Scientist: The target is a DUF1311 domain-containing protein from Pseudolabrys: MGYALMRALLVALAVATFAAGPWPAEAAQPSKFAAKDSAEIQDCIKSKPGKEEACIGIVSEPCLNRDETKSTADMNACVDRELAVWDDILNETFRRLRDKLDAQQKEKLRDMQRAWIVSKEKTCAFYWDYFQGTMASPMAASCVNRETARRALFLLGFLVDADSSK

The starting design is a 64-residue minibinder: MKLSSQDIHIPIKLAKLKIEETKDKEKKKKIKKLLKELKKAFSEGDTKEQQKVVKILNEDFFKE

Predicted starting complex, target first:
């Protein structure tokens, strides 16, 4: 009796965790630079068809190079500033792509993105174990940014294709 | 050590910050030499040399 109730409670908690949101949207709050940074990345994407991955880093790299960037916390903030843009692009692209899909395709898209979230978390956490020092934190942050940007561009490819087939 | 071209700005910046905080003249001189080598390898597109220098920086100076 208590054994079955504990299993049901754990399952309900796991479902509630997944239902709380597909992405950590709350962690990616708009910065005071959001409009400028978004325009810069969006313009880069439009200017580099087939080479959009070259747009990764265009916000974070100049920020890293500023004299005001004086700690690993400052470095992480530079990377997180760019991540906010890629996270917004990913979320918007996901919504637009989902709206073009049938019910079975929507389910597959959701399953794919859930698996990717887990993979990203584990992949980028490995940087802490691998570097084990002051390099670990900014390298892990860069991993999250790169993974999010690549996933956003991956979904954007499907969205562009779906639009062009009409 | 495999690094994307977007990541190279991280060990460059860390080396600059480590130079500023290091008081030991011989240690500071070593970091400055490695930073110069890293910047040269980056400007030349020599990814193997970049990875070699970053590994040395990480093992000897960033894991403190």
């Amino acid at each position: 009796m208590g054994y079955a109730l504990m299993r049901a409670l754990l399952v309900a908690l796991a479902v509630a965790t997944f239902a709380a949101g597909p992405w950590p949207a709350e962690a990616a709050q708009p910065s005071k630079f959001a409009a400028k940074d978004s325009a810069e990345i969006q313009d880069c994407i439009k200017s580099k068809p087939g080479k959009e991955e070259a747009c990764i880093g265009i916000v974070s790299e100049p920020c890293l190079n500023r004299d005001e960037t004086k700690s690993t916390a400052d470095m992480n903030a530079c990377v997180d500033r760019e991540l906010a843009v890629w996270d917004d692009i990913l979320n918007e692209t996901f919504r637009r792509l989902r709206d073009k899909l049938d019910a079975q395709q929507k389910e597959k898209l959701r399953d794919m993105q859930r698996a990717w979230i887990v993979s990203k978390e584990k992949t980028c956490a490995f940087y802490w174990d691998y570097f084990q020092g002051t390099m670990a934190s900014p390298m892990a942050a860069s991993c999250v940014n790169r993974e999010t940007a690549r996933r956003a561009l991956f979904l954007l490819g499907f969205l562009v294709d779906a639009d062009s087939s009409k | 050590m495999k690094l994307s071209s977007q990541d190279i700005h991280i060990p460059i910046k860390l080396a600059k910050l480590k130079i500023e905080e290091t008081k030991d003249k011989e240690k500071k001189k070593k970091i400055k030499k490695l930073l110069k080598e890293l910047k040269k390898a980056f400007s030349e597109g020599d990814t193997k040399e970049q990875q070699k220098v970053v590994k040395i920086l990480n093992e000897d100076f960033f894991k403190e």

Where do they meet?

Colleague: Binder helices 1 and 3 cover a hydrophobic patch formed by target Met75, Met135, Pro138 and Met139, bordered by polar residues such as Glu61, Ser142 and Arg146. The structures and effects on binding are a prediction model's guesses, presumably sensible but never measured.

Scientist: What does Gln6Glu/Ile10Arg do?

Colleague: In helix 1, Gln6 touches target Ile56, and Ile10 sits against Met75, Pro138 and Met139. The mutant is expected to reduce affinity greatly, and it has no reliable placement on the target. Burying arginine's charge in that patch is a plausible cause.

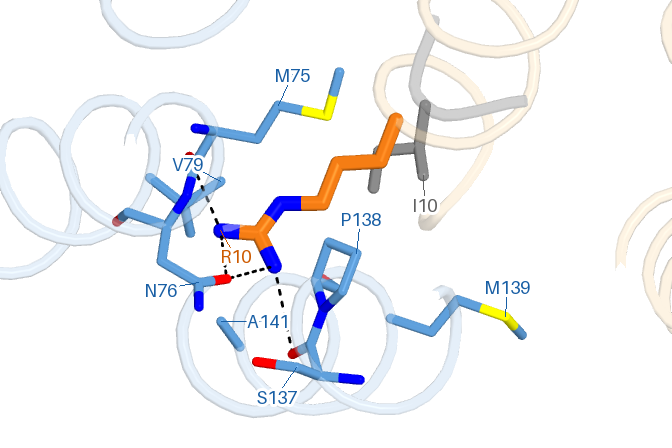
Ile10Arg near target Met75, Pro138 and Met139, with the old side chain gray, the new one orange and target residues blue. Each close-up shows one of several predicted models, with close polar atoms joined by dashes; only those that persist from model to model count as bonds in the text.

Scientist: And Leu14Asp/Phe62Thr?

Colleague: Leu14 rests on target Met75 and Met135. Phe62, in helix 3, also covers Met135, while its backbone hydrogen-bonds to target Thr134. This pair comes out behind in the prediction. Asp14 bonds to Thr134 but leaves Met75, and Thr62 only grazes the target. One new hydrogen bond probably cannot repay those losses.

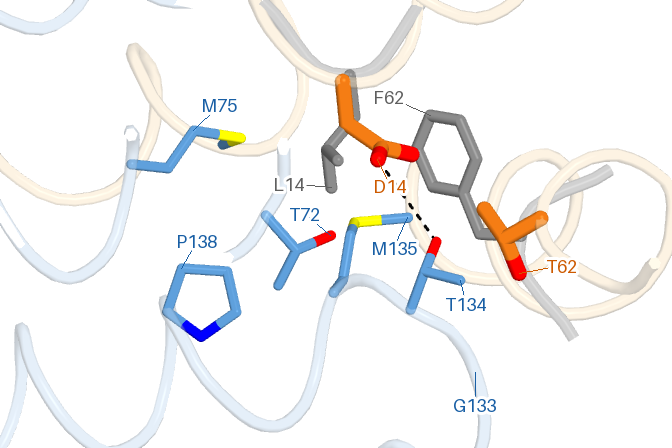
Leu14Asp/Phe62Thr beside target Met75, Thr134 and Met135.

Scientist: What about Lys13Leu/Leu14Gln?

Colleague: Lys13 hydrogen-bonds to the backbone of target Arg66 and Thr69, and shares Met75 with Leu14. The predicted loss is large, with no dependable binding arrangement. Leucine's side chain cannot donate those bonds, and glutamine is less suited to methionine neighbours, so either could contribute.

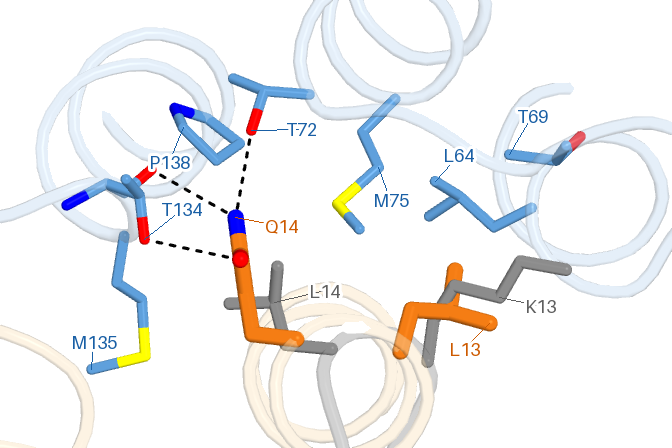
Lys13Leu/Leu14Gln among target Thr69, Met75 and Met135.

Scientist: How does Asp7Val/Phe62Leu fare?

Colleague: Asp7 touches target Met139, hydrogen-bonds to Ser142 and forms a salt bridge with Arg146; Phe62 covers target Met135. The mutant is inferior by the score. Val7 keeps only Met139. Leu62 retains its backbone bonds, but both it and binder Asn58 lose Met135. Lost charge pairing and thinner packing may both matter.

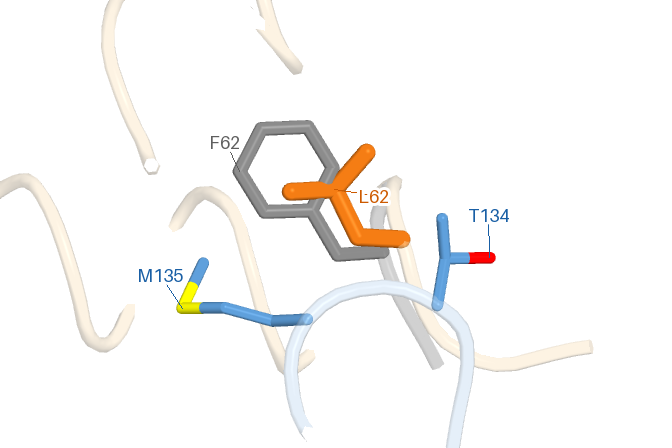
Phe62Leu next to target Thr134 and Met135.

Scientist: What happens with Met1Gln/Leu17Tyr?

Colleague: Met1, in the binder's opening loop, lies against target Tyr130 and Phe131, and Leu17 touches target Lys70. These replacements are predicted to weaken binding. Tyr17 still reaches Lys70, but Gln1 finds no lasting partner, and binder Ile10 loses target Met75. Glutamine may be too polar for the aromatic surface.

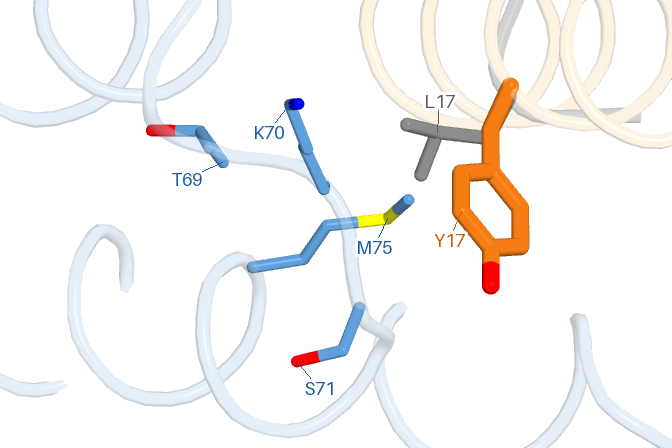
Leu17Tyr near target Thr69, Lys70 and Ser71.

Scientist: And Ser4Arg/Leu14Arg?

Colleague: Ser4 only brushes target Arg146, while Leu14 contacts Met75 and Met135. The result is a predicted loss. Arg4 approaches target Arg146 and Arg150, where repulsion is likely, and Arg14 trades both methionines for Thr134.

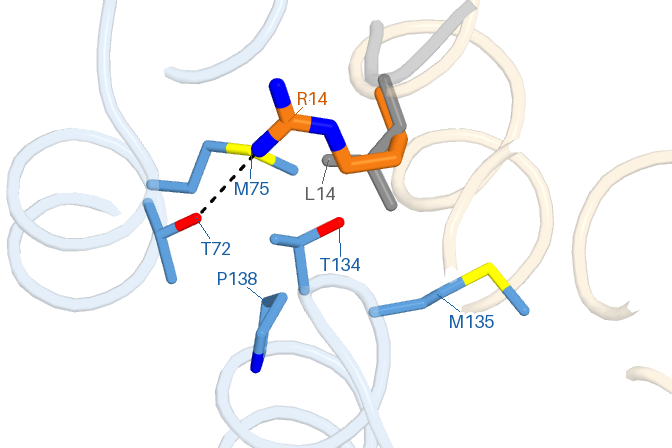
Leu14Arg beside target Met75, Thr134 and Met135.

Scientist: What about Gln6Glu/Asp7Glu?

Colleague: Gln6 has only target Ile56, whereas Asp7 engages Met139, Ser142 and Arg146. This mutant is expected to enhance affinity greatly and becomes the working design. Glu6 hydrogen-bonds to target Ser60, Ser142 and Asn145, makes a backbone hydrogen bond with Glu61 and touches Val79. Glu7 keeps Met139 and the salt bridge, and binder Ser5 gains a bond to Glu61.

That network apparently outweighs Glu6's closeness to the negative target Glu82, though neither replacement appears alone. It also suggests that arginine was the trouble in Gln6Glu/Ile10Arg.

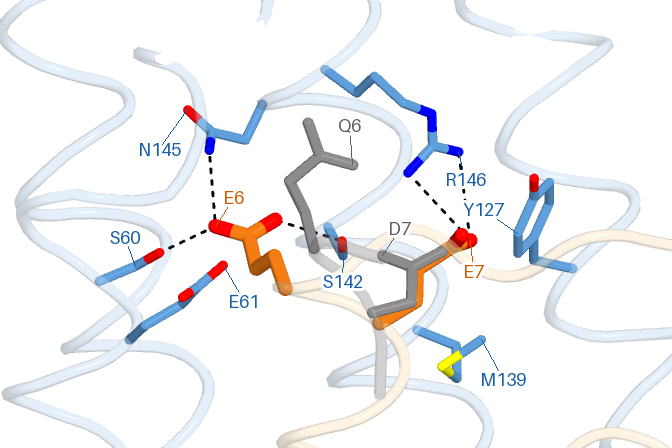
Gln6Glu/Asp7Glu among target Ser60, Glu61, Ser142, Asn145 and Arg146.

Scientist: From there, what does Glu6Val/Asn58Asp do?

Colleague: Glu6 holds that network, and Asn58 in helix 3 now bonds to the backbone of target Phe131 while touching Met135. The mutant comes out behind in the prediction. Val6 merely rests on target Gly57 and Glu61, and Asp58 touches Phe131 and Met135 without the bond. The missing hydrogen bonds are the likely cost.

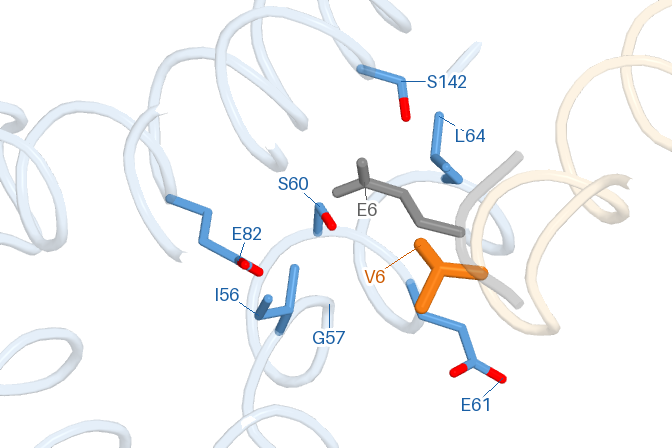
Glu6Val near target Gly57, Ser60, Glu61 and Ser142.

Scientist: And Met1Tyr/Ser5Tyr?

Colleague: Met1 contacts target Phe131, and Ser5 bonds to target Glu61. Binding is predicted to weaken. Tyr1 gains target Tyr127, Tyr130 and Met139, but Tyr5 hardly reaches Glu61, and binder Glu6 loses its links to Ser60, Glu61 and Val79. The added contacts seem to come at the network's expense.

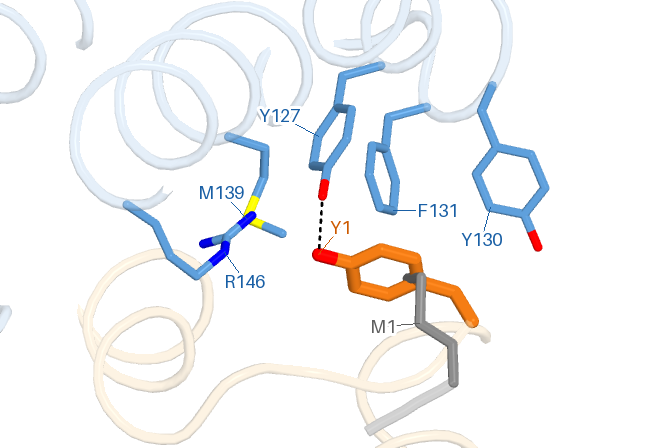
Met1Tyr beside target Tyr127, Tyr130, Phe131 and Met139.

Scientist: How about Glu6Gln/Asn58Val?

Colleague: Glu6 bonds to target Ser60, Ser142 and Asn145, and Asn58 to the Phe131 backbone. This pair is far inferior by the score. Gln6 falls back to target Ile56, Val58 keeps only Met135, and binder Ser5 and Val54 lose contacts too. Although similar in size, glutamine apparently cannot replace a charged carboxylate as a hydrogen-bond acceptor here.

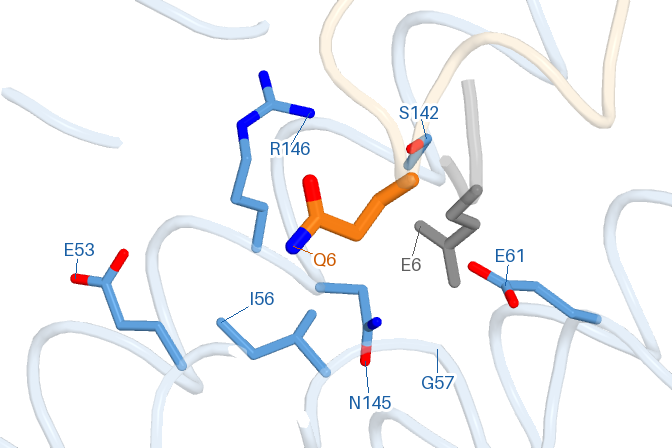
Glu6Gln near target Ile56, Ser142 and Asn145.

Scientist: What comes of Leu14Met/Lys63Arg?

Colleague: Leu14 touches target Met75, Thr134 and Met135, and Lys63 in the binder's tail touches target Gln132. The prediction is essentially level, so the working design stays. Met14 keeps those partners and adds Thr72, and Arg63 bonds to the target's Phe131 backbone. However, binder Ile10 loses Met75 and Phe62 loses a backbone bond, so gains and losses may cancel.

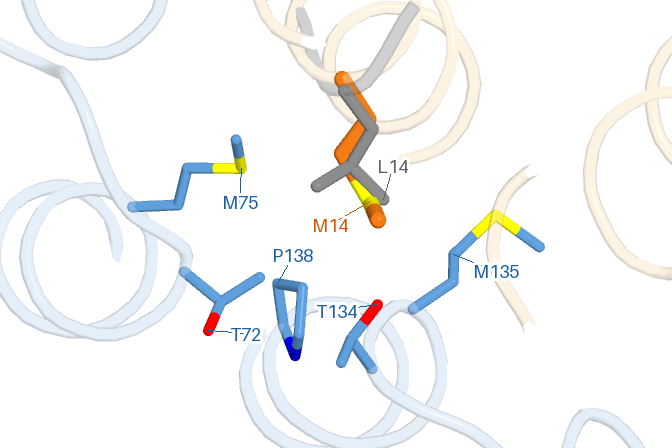
Leu14Met among target Thr72, Met75, Thr134 and Met135.

Scientist: And Lys13Tyr/Lys63Tyr?

Colleague: Lys13 bonds to the target loop at Arg66 and Thr69, while Lys63 leans on Gln132. Affinity is expected to fall sharply, and no trustworthy arrangement emerges. Losing the amino group that reaches the loop's backbone oxygens is a reasonable suspect, though Tyr63 may contribute.

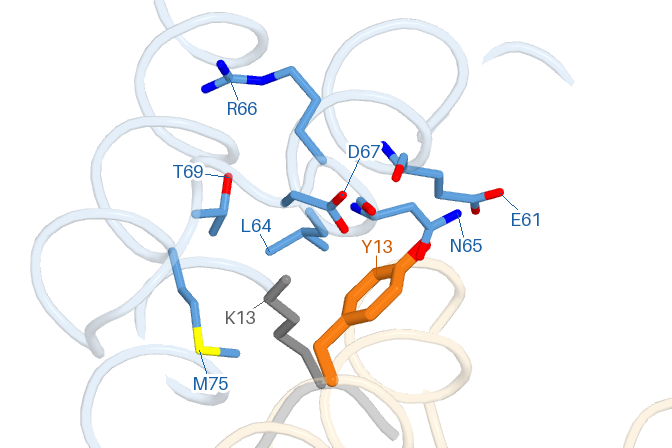
Lys13Tyr, overlaid on the working design's pose, near target Arg66, Thr69 and Met75.

Scientist: What does His9Asp/Leu14Tyr do?

Colleague: His9 lies against target Glu61, and Leu14 against Met75, Thr134 and Met135. The mutant comes out far behind in the prediction. Asp9 puts a negative charge beside Glu61. Tyr14 keeps both methionines and bonds to Thr134, but binder Val54 loses Met135 and Phe62 loses a backbone bond. Repulsion and crowding could both be involved.

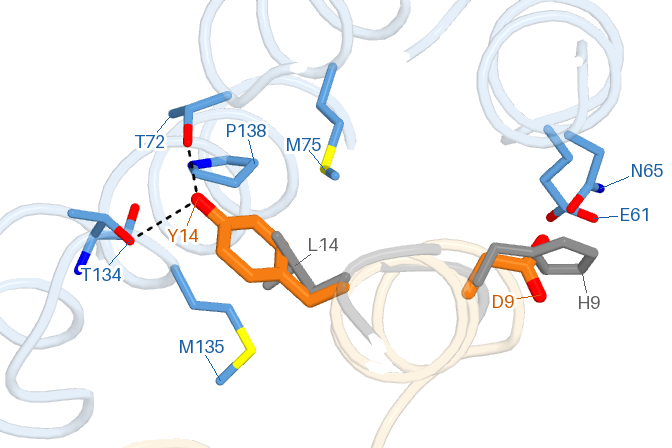
His9Asp/Leu14Tyr beside target Glu61, Met75, Thr134 and Met135.

Scientist: What about Leu3Tyr/Asn58His?

Colleague: Leu3, in the opening loop, only skims target Met139. Asn58 bonds to the target's Phe131 backbone and touches Met135. This is a predicted gain, and the mutant becomes the working design. Tyr3 settles against Met139, while His58 keeps asparagine's interactions and adds packing against Phe131. Both rings plausibly improve coverage of the patch's edge, but their contributions cannot be separated.

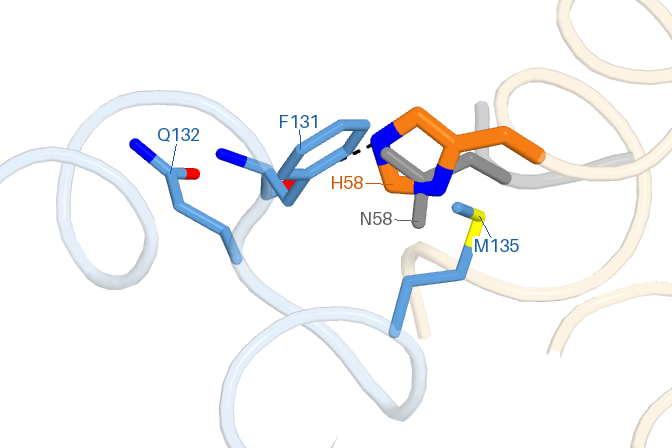
Asn58His next to target Phe131, Gln132 and Met135.

Scientist: How does Glu7Tyr/Leu17Arg fare on that design?

Colleague: Glu7 touches target Met139 and pairs with Arg146, and Leu17 rests on target Lys70. A large loss is predicted, with the binder's placement left uncertain. Tyrosine cannot form the salt bridge, and arginine might be repelled by Lys70.

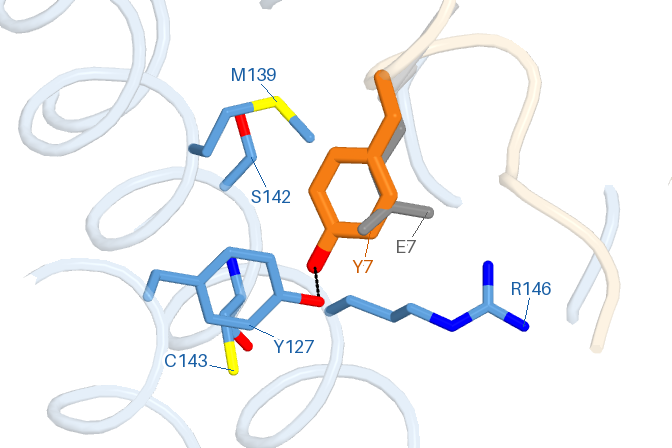
Glu7Tyr near target Tyr127, Met139 and Arg146.

Scientist: And Glu6Val/Glu7Asn?

Colleague: Glu6 bonds to target Ser60, Ser142 and Asn145, and Glu7 pairs with Arg146. Replacing both is expected to reduce affinity greatly. Val6 touches only target Gly57, Asn7 keeps only Met139, and binder Ser5 loses its bond to Glu61. The remaining packing seems a poor substitute for those polar anchors.

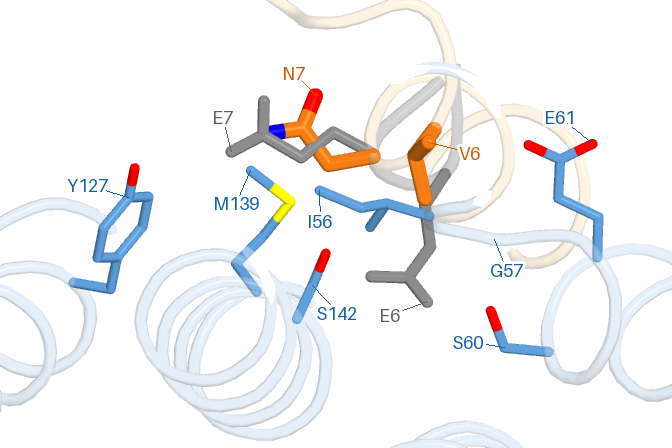
Glu6Val/Glu7Asn among target Gly57, Ser60, Met139 and Ser142.

Scientist: What happens with Glu6Gln/His58Asn?

Colleague: Glu6 supplies the network around target Ser142, and His58 lies against target Phe131 and Met135. Restoring their starting residues is inferior by the score. Gln6 again touches only target Ile56, and Asn58 keeps its bond to Phe131 without the packing. This fits a preference for glutamate at position 6, without isolating it.

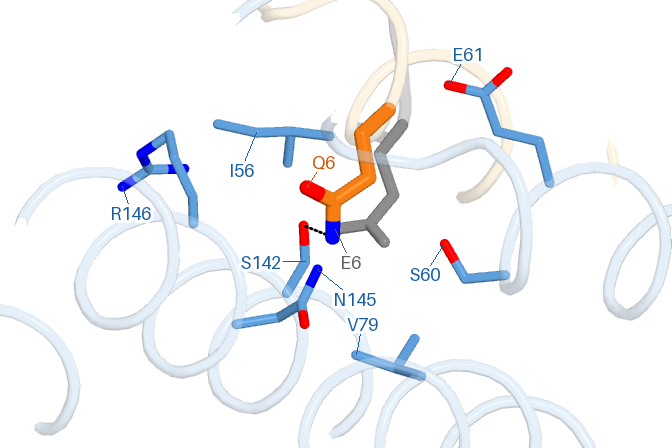
Glu6Gln beside target Ile56, Ser60, Ser142 and Asn145.

Scientist: How about Leu14Phe/Val54Ala?

Colleague: Leu14 contacts target Met75, Thr134 and Met135, and Val54 meets Met135 from helix 3. The pair is predicted to weaken binding considerably. Phe14 exchanges Met75 for Thr72, and Ala54 makes no consistent contact. Farther away, binder Glu6 gains a salt bridge with target Arg146 but loses its bonds to Ser60 and Glu61. Changing the fit around Met135 may shift the whole helix.

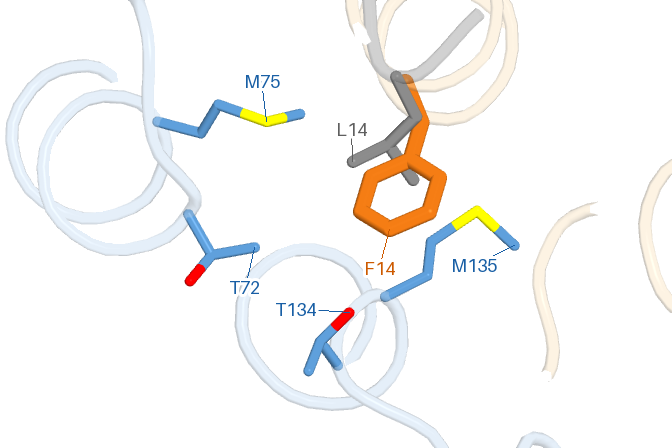
Leu14Phe among target Thr72, Met75, Thr134 and Met135.

Scientist: And Tyr3His/Glu7Leu?

Colleague: Tyr3 and Glu7 both touch target Met139, and Glu7 pairs with Arg146. The mutant comes out far behind in the prediction. His3 leaves Met139, Leu7 touches Met139 and Ser142 without a salt bridge, and binder Glu6 loses its links to target Glu61 and Val79. As with valine, hydrophobic contact at position 7 seems insufficient, though His3 may share the blame.

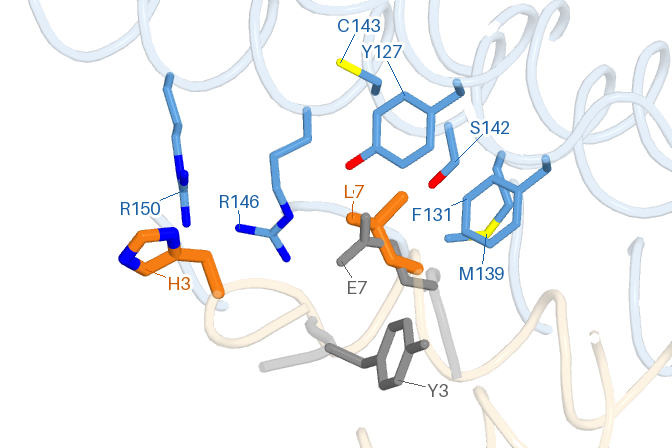
Tyr3His/Glu7Leu near target Met139, Ser142, Arg146 and Arg150.

Scientist: Which design stands best overall?

Colleague: The one carrying Leu3Tyr/Gln6Glu/Asp7Glu/Asn58His, which is far superior to the start by the score and has a confidently modelled interface. Its sequence is: MKYSSEEIHIPIKLAKLKIEETKDKEKKKKIKKLLKELKKAFSEGDTKEQQKVVKILHEDFFKE

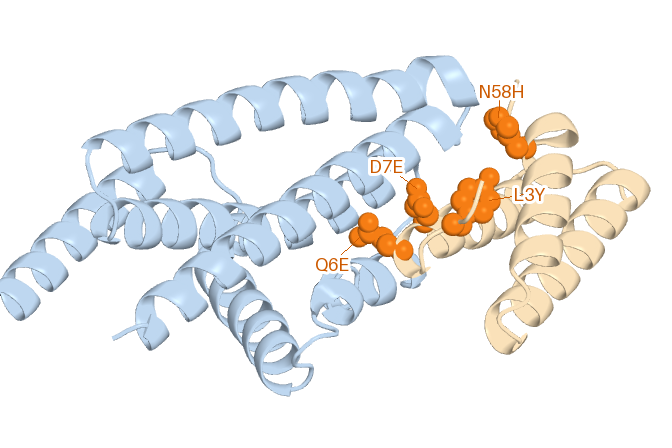
The final complex, with the target pale blue, the binder pale orange and the side chains of Leu3Tyr/Gln6Glu/Asp7Glu/Asn58His as orange spheres.

Scientist: So what does this target want from a binder?

Colleague: The predictions favor polar anchors around a closely fitted hydrophobic centre. The anchors are glutamate at binder position 6 for target Ser60, Ser142 and Asn145, an acid at 7 for Arg146, and lysine at 13 for the backbone of Arg66 and Thr69. A small serine at 5 adds a bond to target Glu61.

In the centre, binder Ile10, Leu14, Val54 and Phe62 cover the target's methionines, and methionine appears tolerable at 14. At the edges, the favored design has Tyr3 against target Met139, with Met1 and His58 against target Phe131.

The predictions argue against charge at 10, polar or aromatic residues at 14, and smaller side chains at 54 or 62. They also disfavor an acid at 9 beside target Glu61, or a base at 4 beside Arg146. Because the replacements come in pairs, each preference is an inference, but added contacts repeatedly fail to bring a predicted gain when the existing anchors are disturbed.